Mutating a minibinder against A-type ATP synthase subunit F

The target is A-type ATP synthase subunit F from unclassified Candidatus Micrarchaeota.

Target sequence: MEKIIVIGDKQTALGFGVAGVKDSFEAKNNDAEELTAQVLAREDAGILVVTTEVMDSLSLKTRKTLQESSKPVVIVIPSTRESVGKGDDIAAMVKKAIGIELK

Starting minibinder sequence: MSEEEIIKEEFEDAFYAALQIIIQAKKNNKRVFDILKERAEDGILDFAEKIKKEYGVDLSDLAKPYIKIFEKVFNQ

Predicted starting complex, target first:
């Protein structure tokens, strides 16, 4: 089965890891180009998820390559906004974010 | 703040990040959402096991309610 791979900021990589994506990588400093190149070289890469910020940090050539790629299929998402996860307000946060009542 | 309390806060922060990712995928990317729906319960359990192994902090009771929250988000 082909894999999903994530390149993003620390919190995005952590969140995908918790959500079951084991190939979740934090792009630090100037390593976004190398991480992207490694994913494009993988035979098992079916889906690549990148954050907007990581995509914007890439060279124009690399961005065009990702935009045109059919394997992996490239999906761009905004980075996560970590505000809090402290205790009992999780239900309120989900309700605020997406309008779902968790009780 | 004790080491255990720090780790529990980091777990809840990670869970919140995962929720935001799942919610964003539900709105904007059905393929990613479907993949996460299949994997997330095992993912949170694996994460809790890694924390227990590395730091000796048992997150089992904490993880159960978050799995139920994932189910509600995935099924609405």
């Amino acid at each position: 089965m082909e894999k999903i791979i994530v390149i993003g900021d620390k919190q995005t990589a952590l969140g995908f890891g918790v959500a079951g994506v084991k190939d979740s990588f934090e792009a630090k400093n100037n390593d976004a180009e190398e991480l992207t190149a490694q994913v494009l070289a993988r035979e098992d890469a079916g889906i690549l998820v990148v954050t907007t910020e990581v995509m914007d940090s890439l060279s124009l050539k690399t961005r065009k390559t990702l935009q045109e790629s059919s394997k992996p299929v490239v999906i761009v998402i905004p980075s996560t906004r970590e505000s809090v996860g402290k205790g009992d307000d999780i239900a309120a946060m989900v309700k605020k974010a997406i309008g779902i009542e968790l009780k | 703040m004790s080491e255990e309390e720090i780790i529990k806060e980091e777990f809840e922060d990670a869970f919140y990040a995962a929720l935001q990712i799942i919610i964003q995928a539900k709105k904007n990317n059905k393929r990613v959402f479907d993949i996460l729906k299949e994997r997330a319960e095992d993912g949170i359990l694996d994460f809790a096991e890694k924390i227990k192994k590395e730091y000796g902090v048992d997150l089992s009771d904490l993880a159960k309610p978050y799995i139920k929250i994932f189910e509600k988000v995935f099924n609405q």

All the structures and changes in binding described here are computed predictions, and none has been measured.

The first step is Q20L, in helix 1 of the binder, and the modelled interaction gets stronger. The glutamine only grazes target T80 and R81, whereas the leucine settles against T80, I90 and M93. Binder Y16 meanwhile shifts from target M93 to A91 and V94, and binder Y66 and Q76 lose contacts. This patch is largely nonpolar, which probably suits a leucine better than an amide that must shed water to be buried. L20 is kept.

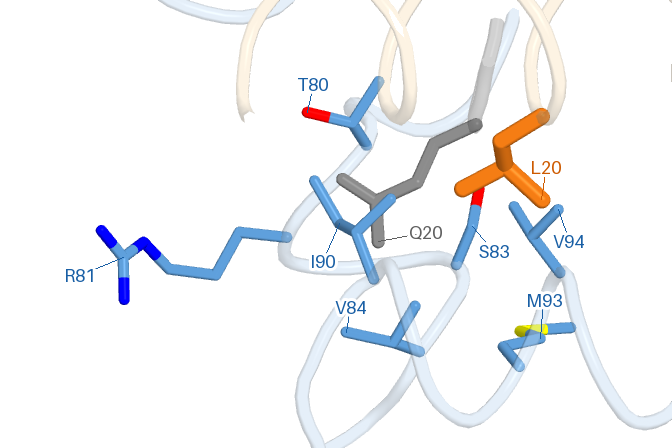
Q20L near target T80, I90 and M93, with the old side chain in gray, the new one in orange and target residues in blue. Each close-up shows one of several predicted models, with close polar atoms joined by dashes; the description keeps to bonds found in a majority of the models.

Next comes V32S in helix 2, which scores far below the best design so far. The valine lies against target F16 and I75, and with serine there the binder can no longer be placed reliably on the target. There are thus no new contacts to interpret, but a small hydroxyl is likely a poor substitute for hydrocarbon against such greasy partners. Valine stays.

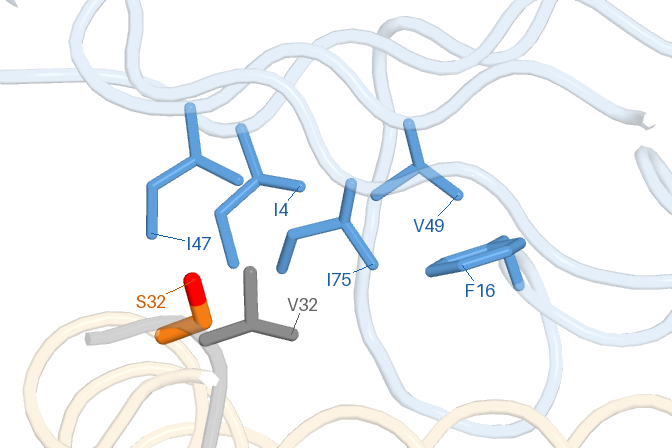
V32S with target I4, F16, I47 and I75.

With R39Q, also in helix 2, predicted binding is about the same. The arginine rests on target G20, while the glutamine only brushes that loop and I4, and a few contacts come and go elsewhere. The arginine has no salt bridge to lose, so its charge seems to matter little. The mutation is not taken forward.

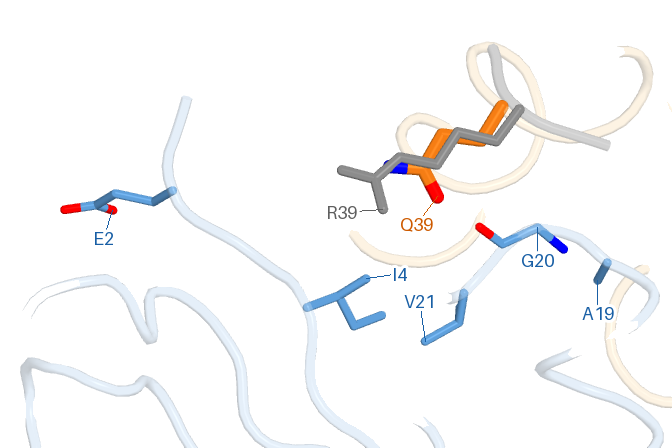
R39Q beside target I4, A19, G20 and V21.

The following step combines Y16N, L20A and I21L in helix 1 with L36V in helix 2, and the predicted effect is negative. Binder N16 gives up the tyrosine's hold on target A91 and V94, and A20 hardly reaches the patch the leucine filled. Binder L21 keeps target F16 but loses T12, G15 and T80, while V36 keeps F16 and adds A19. Thinner packing along helix 1 is a plausible cause, though no single mutation can be blamed. All are discarded.

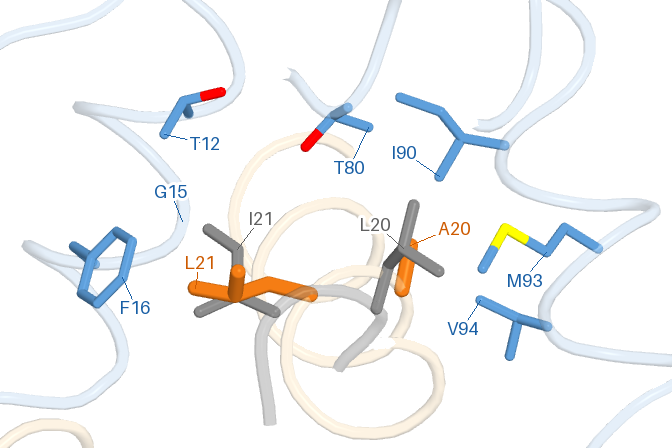
L20A and I21L among target T12, G15, F16, T80, I90 and M93.

A25M, further along helix 1, is expected to give a stronger binder. The alanine has no consistent partner, but the methionine reaches target I77, and binder K72 picks up target I100. A long, flexible side chain appears to cover a nonpolar spot on a target strand that a methyl group cannot reach. M25 joins L20 in the best design so far.

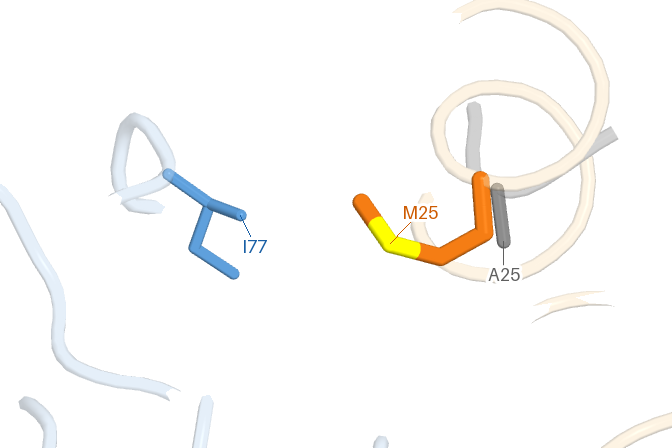
A25M and target I77.

When I22F is made in helix 1, predicted binding is much weaker. The isoleucine skims target A19 and the phenylalanine makes fuller contact with it. However, binder I21 loses target T12, and binder R39 and A40 lose target G20 and A19, although V32 gains target I47. The ring is probably too bulky for the space and pushes its neighbours off the target. I22 is retained.

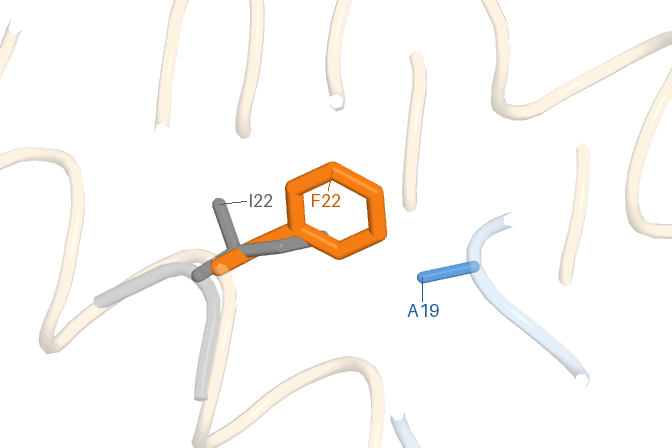
I22F next to target A19.

L19M, in the same helix, leaves the modelled interaction essentially unchanged. Both side chains lean on target V94, and the loss of contacts from binder A14 and F47 to target L14 carries no evident cost. Methionine resembles leucine in size and hydrophobicity, so it presumably does the same job. The design keeps leucine.

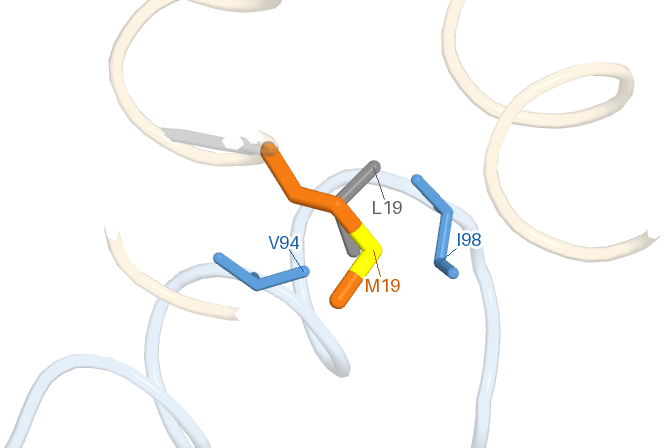
L19M with target V94 and I98.

One position earlier, A18T scores below the best design so far. The alanine sits against target G15 and V18. The threonine keeps both, adds A19 and hydrogen bonds to the G15 backbone, while binder A17 loses target Q11. The contacts alone do not explain the decline. One possibility is that the helices approach so closely over the target's glycine that a branched side chain costs more than its hydrogen bond returns. Alanine remains.

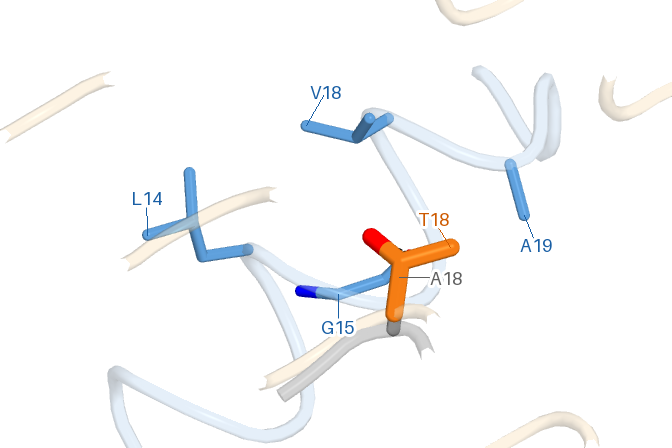
A18T facing target L14, G15, V18 and A19.

In helix 3, F70Y has a positive predicted effect. The phenylalanine makes no lasting contact with the target, whereas the tyrosine hydrogen bonds to the backbone of target V18. Binder A18 and L36 also close on target A19. Since the mutation adds only a hydroxyl, the likely benefit is a polar bond gained while the ring keeps its place in the binder. Y70 is carried forward.

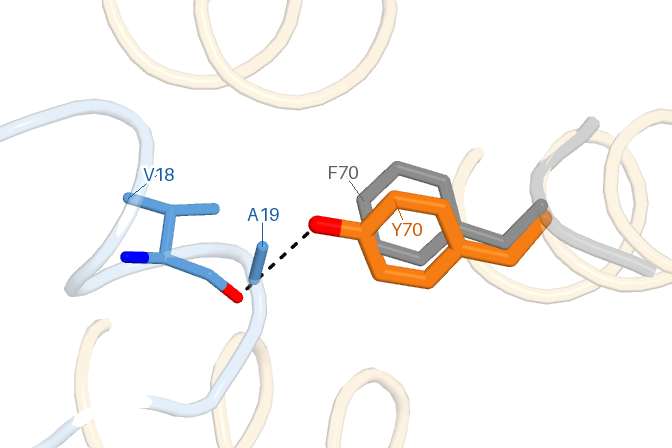
F70Y near target V18 and A19.

Back in helix 1, L19A makes the modelled interaction weaker. The leucine now spans target V94 and L102, and the alanine reaches only V94. Binder I23 loses target I98 and the hydrogen bond from Y70 disappears, though binder F15 gains target V18. Given that methionine is tolerated, position 19 seems to need a fairly large nonpolar side chain, perhaps to support its neighbours too. L19 stays.

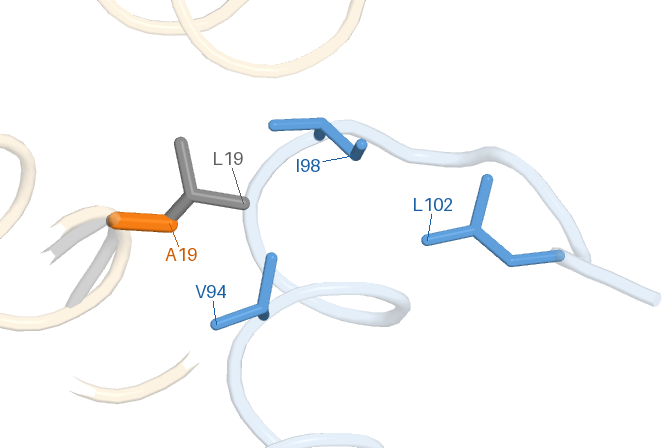
L19A with target V94, I98 and L102.

The next step brings together A14V in helix 1, D42E and F47Y in helix 2, and I69V in helix 3, and predicted binding is stronger. Binder V14 engages target L14 and V18, which the alanine only grazed. E42, a methylene longer than the aspartate that had no regular partner, forms a salt bridge with target K22. Y47 keeps target V18 but loses L14, and V69 meets target I100 where the isoleucine met L102.

Elsewhere, binder F15 and Y66 gain target L102 and binder I35 gains target I4, while binder Q76 loses a hydrogen bond to the backbone of target I98. The fuller packing and the charge pair could each help, but their contributions cannot be separated. The whole set enters the best design so far.

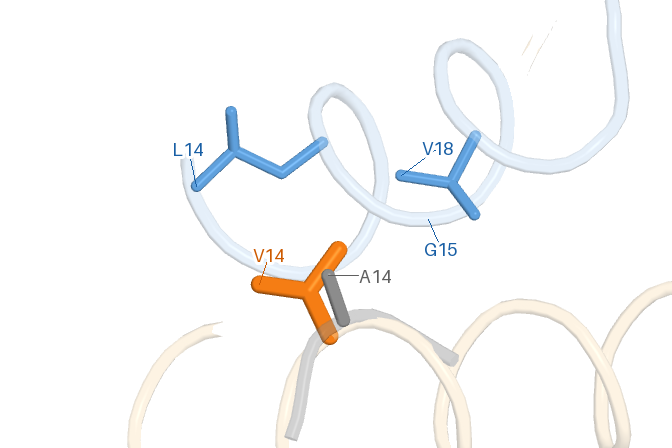
A14V beside target L14, G15 and V18.

I44L, in helix 2, scores about level with that design. Either residue touches target V18 and forms a backbone-to-backbone hydrogen bond with it. That bond uses no side-chain atoms, and the two isomers apparently cover the valine equally well. Isoleucine is left in place.

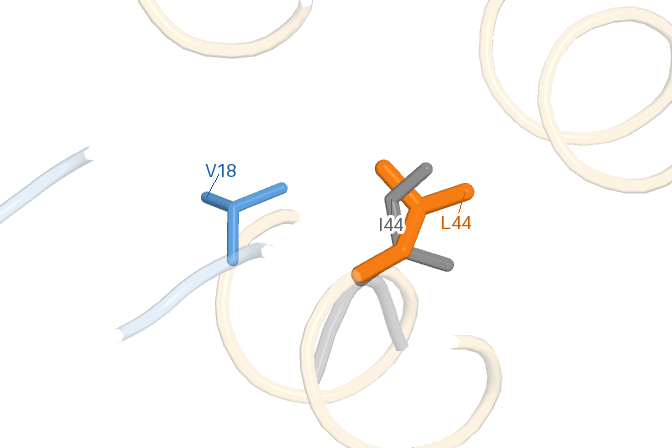
I44L and target V18.

For R39N in helix 2, the predicted effect is neutral. The asparagine lies on target G20 just as the arginine does. Together with the glutamine result, this suggests that neither length nor positive charge is important here. The design continues with R39.

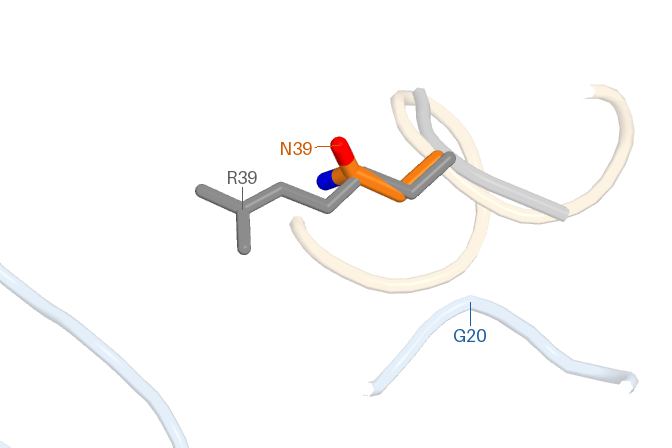
R39N next to target G20.

E12Q, F15I and I23T in helix 1, made together with L36A in helix 2, are expected to give a far weaker binder. Beforehand, binder E12 forms a salt bridge with target K103, F15 contacts target L102, I23 nestles among target V94, A97 and I98, and L36 covers target A19. Afterwards the model finds no trustworthy arrangement of the complex. Removing a charge pair while making nonpolar contact residues smaller or more polar may be too much at once, but the individual costs are unknown. None of these mutations is kept.

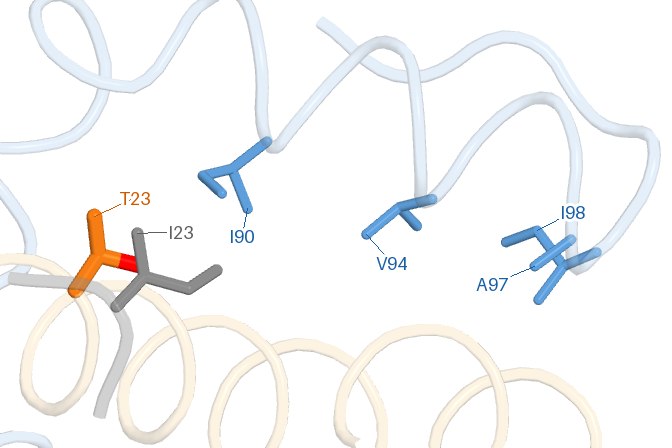
I23T among target I90, V94, A97 and I98.

With F15E alone, in helix 1, the modelled interaction gets much weaker. The phenylalanine's contact with target L102 goes, and the glutamate scarcely reaches target V18. Binder Y16 and Q24 lose their hydrogen bonds to the target's L102 backbone and S83 respectively, and binder A18 comes off target A19. The cost could come from losing the ring or from putting a charge in nonpolar surroundings. F15 is retained.

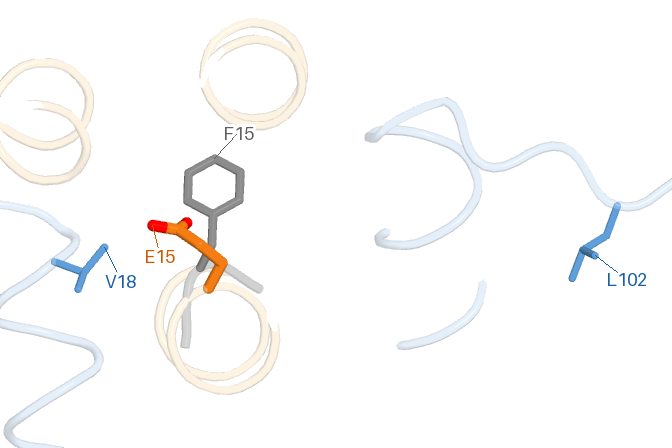
F15E with target V18 and L102.

At the same position, F15V leaves predicted binding about where it was. Valine also gives up target L102 and only skims V18. Binder Y16 again loses its hydrogen bond, though it gains target K95, and binder Y66 leaves target L102. The ring therefore seems dispensable, and the glutamate's penalty more likely reflects a partly buried carboxylate. The design keeps phenylalanine.

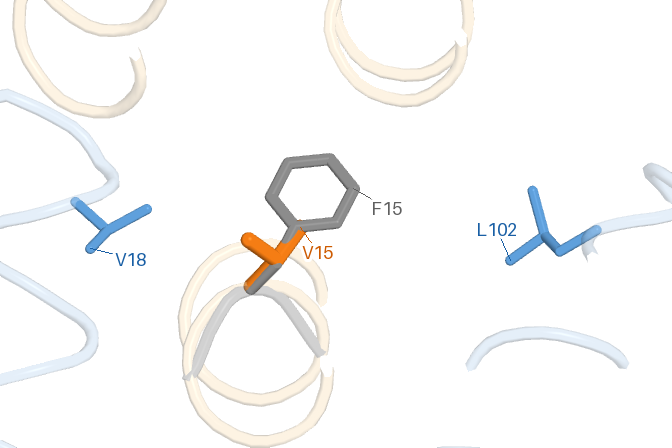
F15V with target V18 and L102.

A17S, in helix 1, makes no appreciable difference to the modelled interaction. The alanine rests against target Q11. The serine hydrogen bonds to it and touches target T80, and the backbone of binder D13 also bonds to Q11. These bonds may simply replace ones the same groups would make with water. The mutation is not adopted.

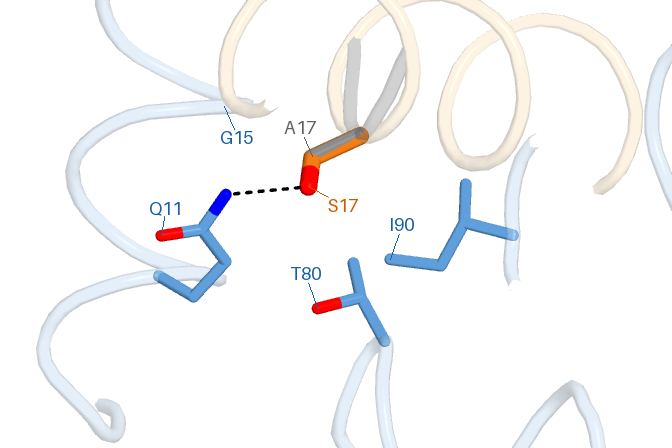
A17S near target Q11, G15, T80 and I90.

The best design overall carries A14V, Q20L, A25M, D42E, F47Y, I69V and F70Y. Its predicted binding is far stronger than that of the starting design, and its interface is modelled with confidence.

Final sequence: MSEEEIIKEEFEDVFYAALLIIIQMKKNNKRVFDILKERAEEGILDYAEKIKKEYGVDLSDLAKPYIKVYEKVFNQ

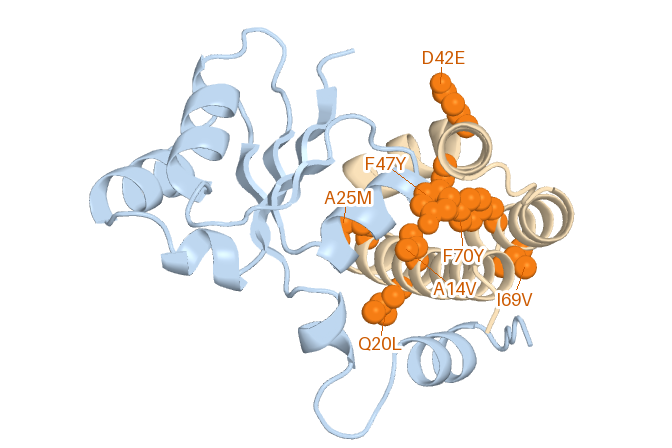
The whole final complex, with the target in pale blue, the binder in pale orange and the side chains that differ from the start as orange spheres.

The predictions favor a mostly nonpolar face, centred on binder helix 1, that covers both the target helix from Q11 to A19 and the one from I90 to I98. Position 20 does better with leucine than glutamine, and position 19 wants the bulk of leucine or methionine. Methionine is favored over alanine at 25, although its contact with target I77 is not a steady feature of the final complex. Position 15 accepts phenylalanine or valine, and in helix 2 position 32 needs a nonpolar side chain such as valine against the target's strands. Binder V14, Y16, I21, I23 and L36 also line the interface, as do Y47 and V69, but these positions are changed only in combination.

Among polar contacts, the predictions favor tyrosine at binder position 70, bonded to the backbone of target V18 alongside the main-chain bond from position 44, where isoleucine and leucine both serve. The salt bridges from binder E12 and E42 to target K103 and K22 belong to the best design, though their separate worth is untested. Little is gained from serine at 17 or an amide at 39.

The predictions disfavor serine at binder position 32, glutamate at 15 and alanine at 19, as well as extra bulk at 18 and 22, which sit close against target G15 and A19. At those two positions a larger side chain adds local contact and still weakens predicted binding, so each new contact has to be weighed against what its neighbours lose.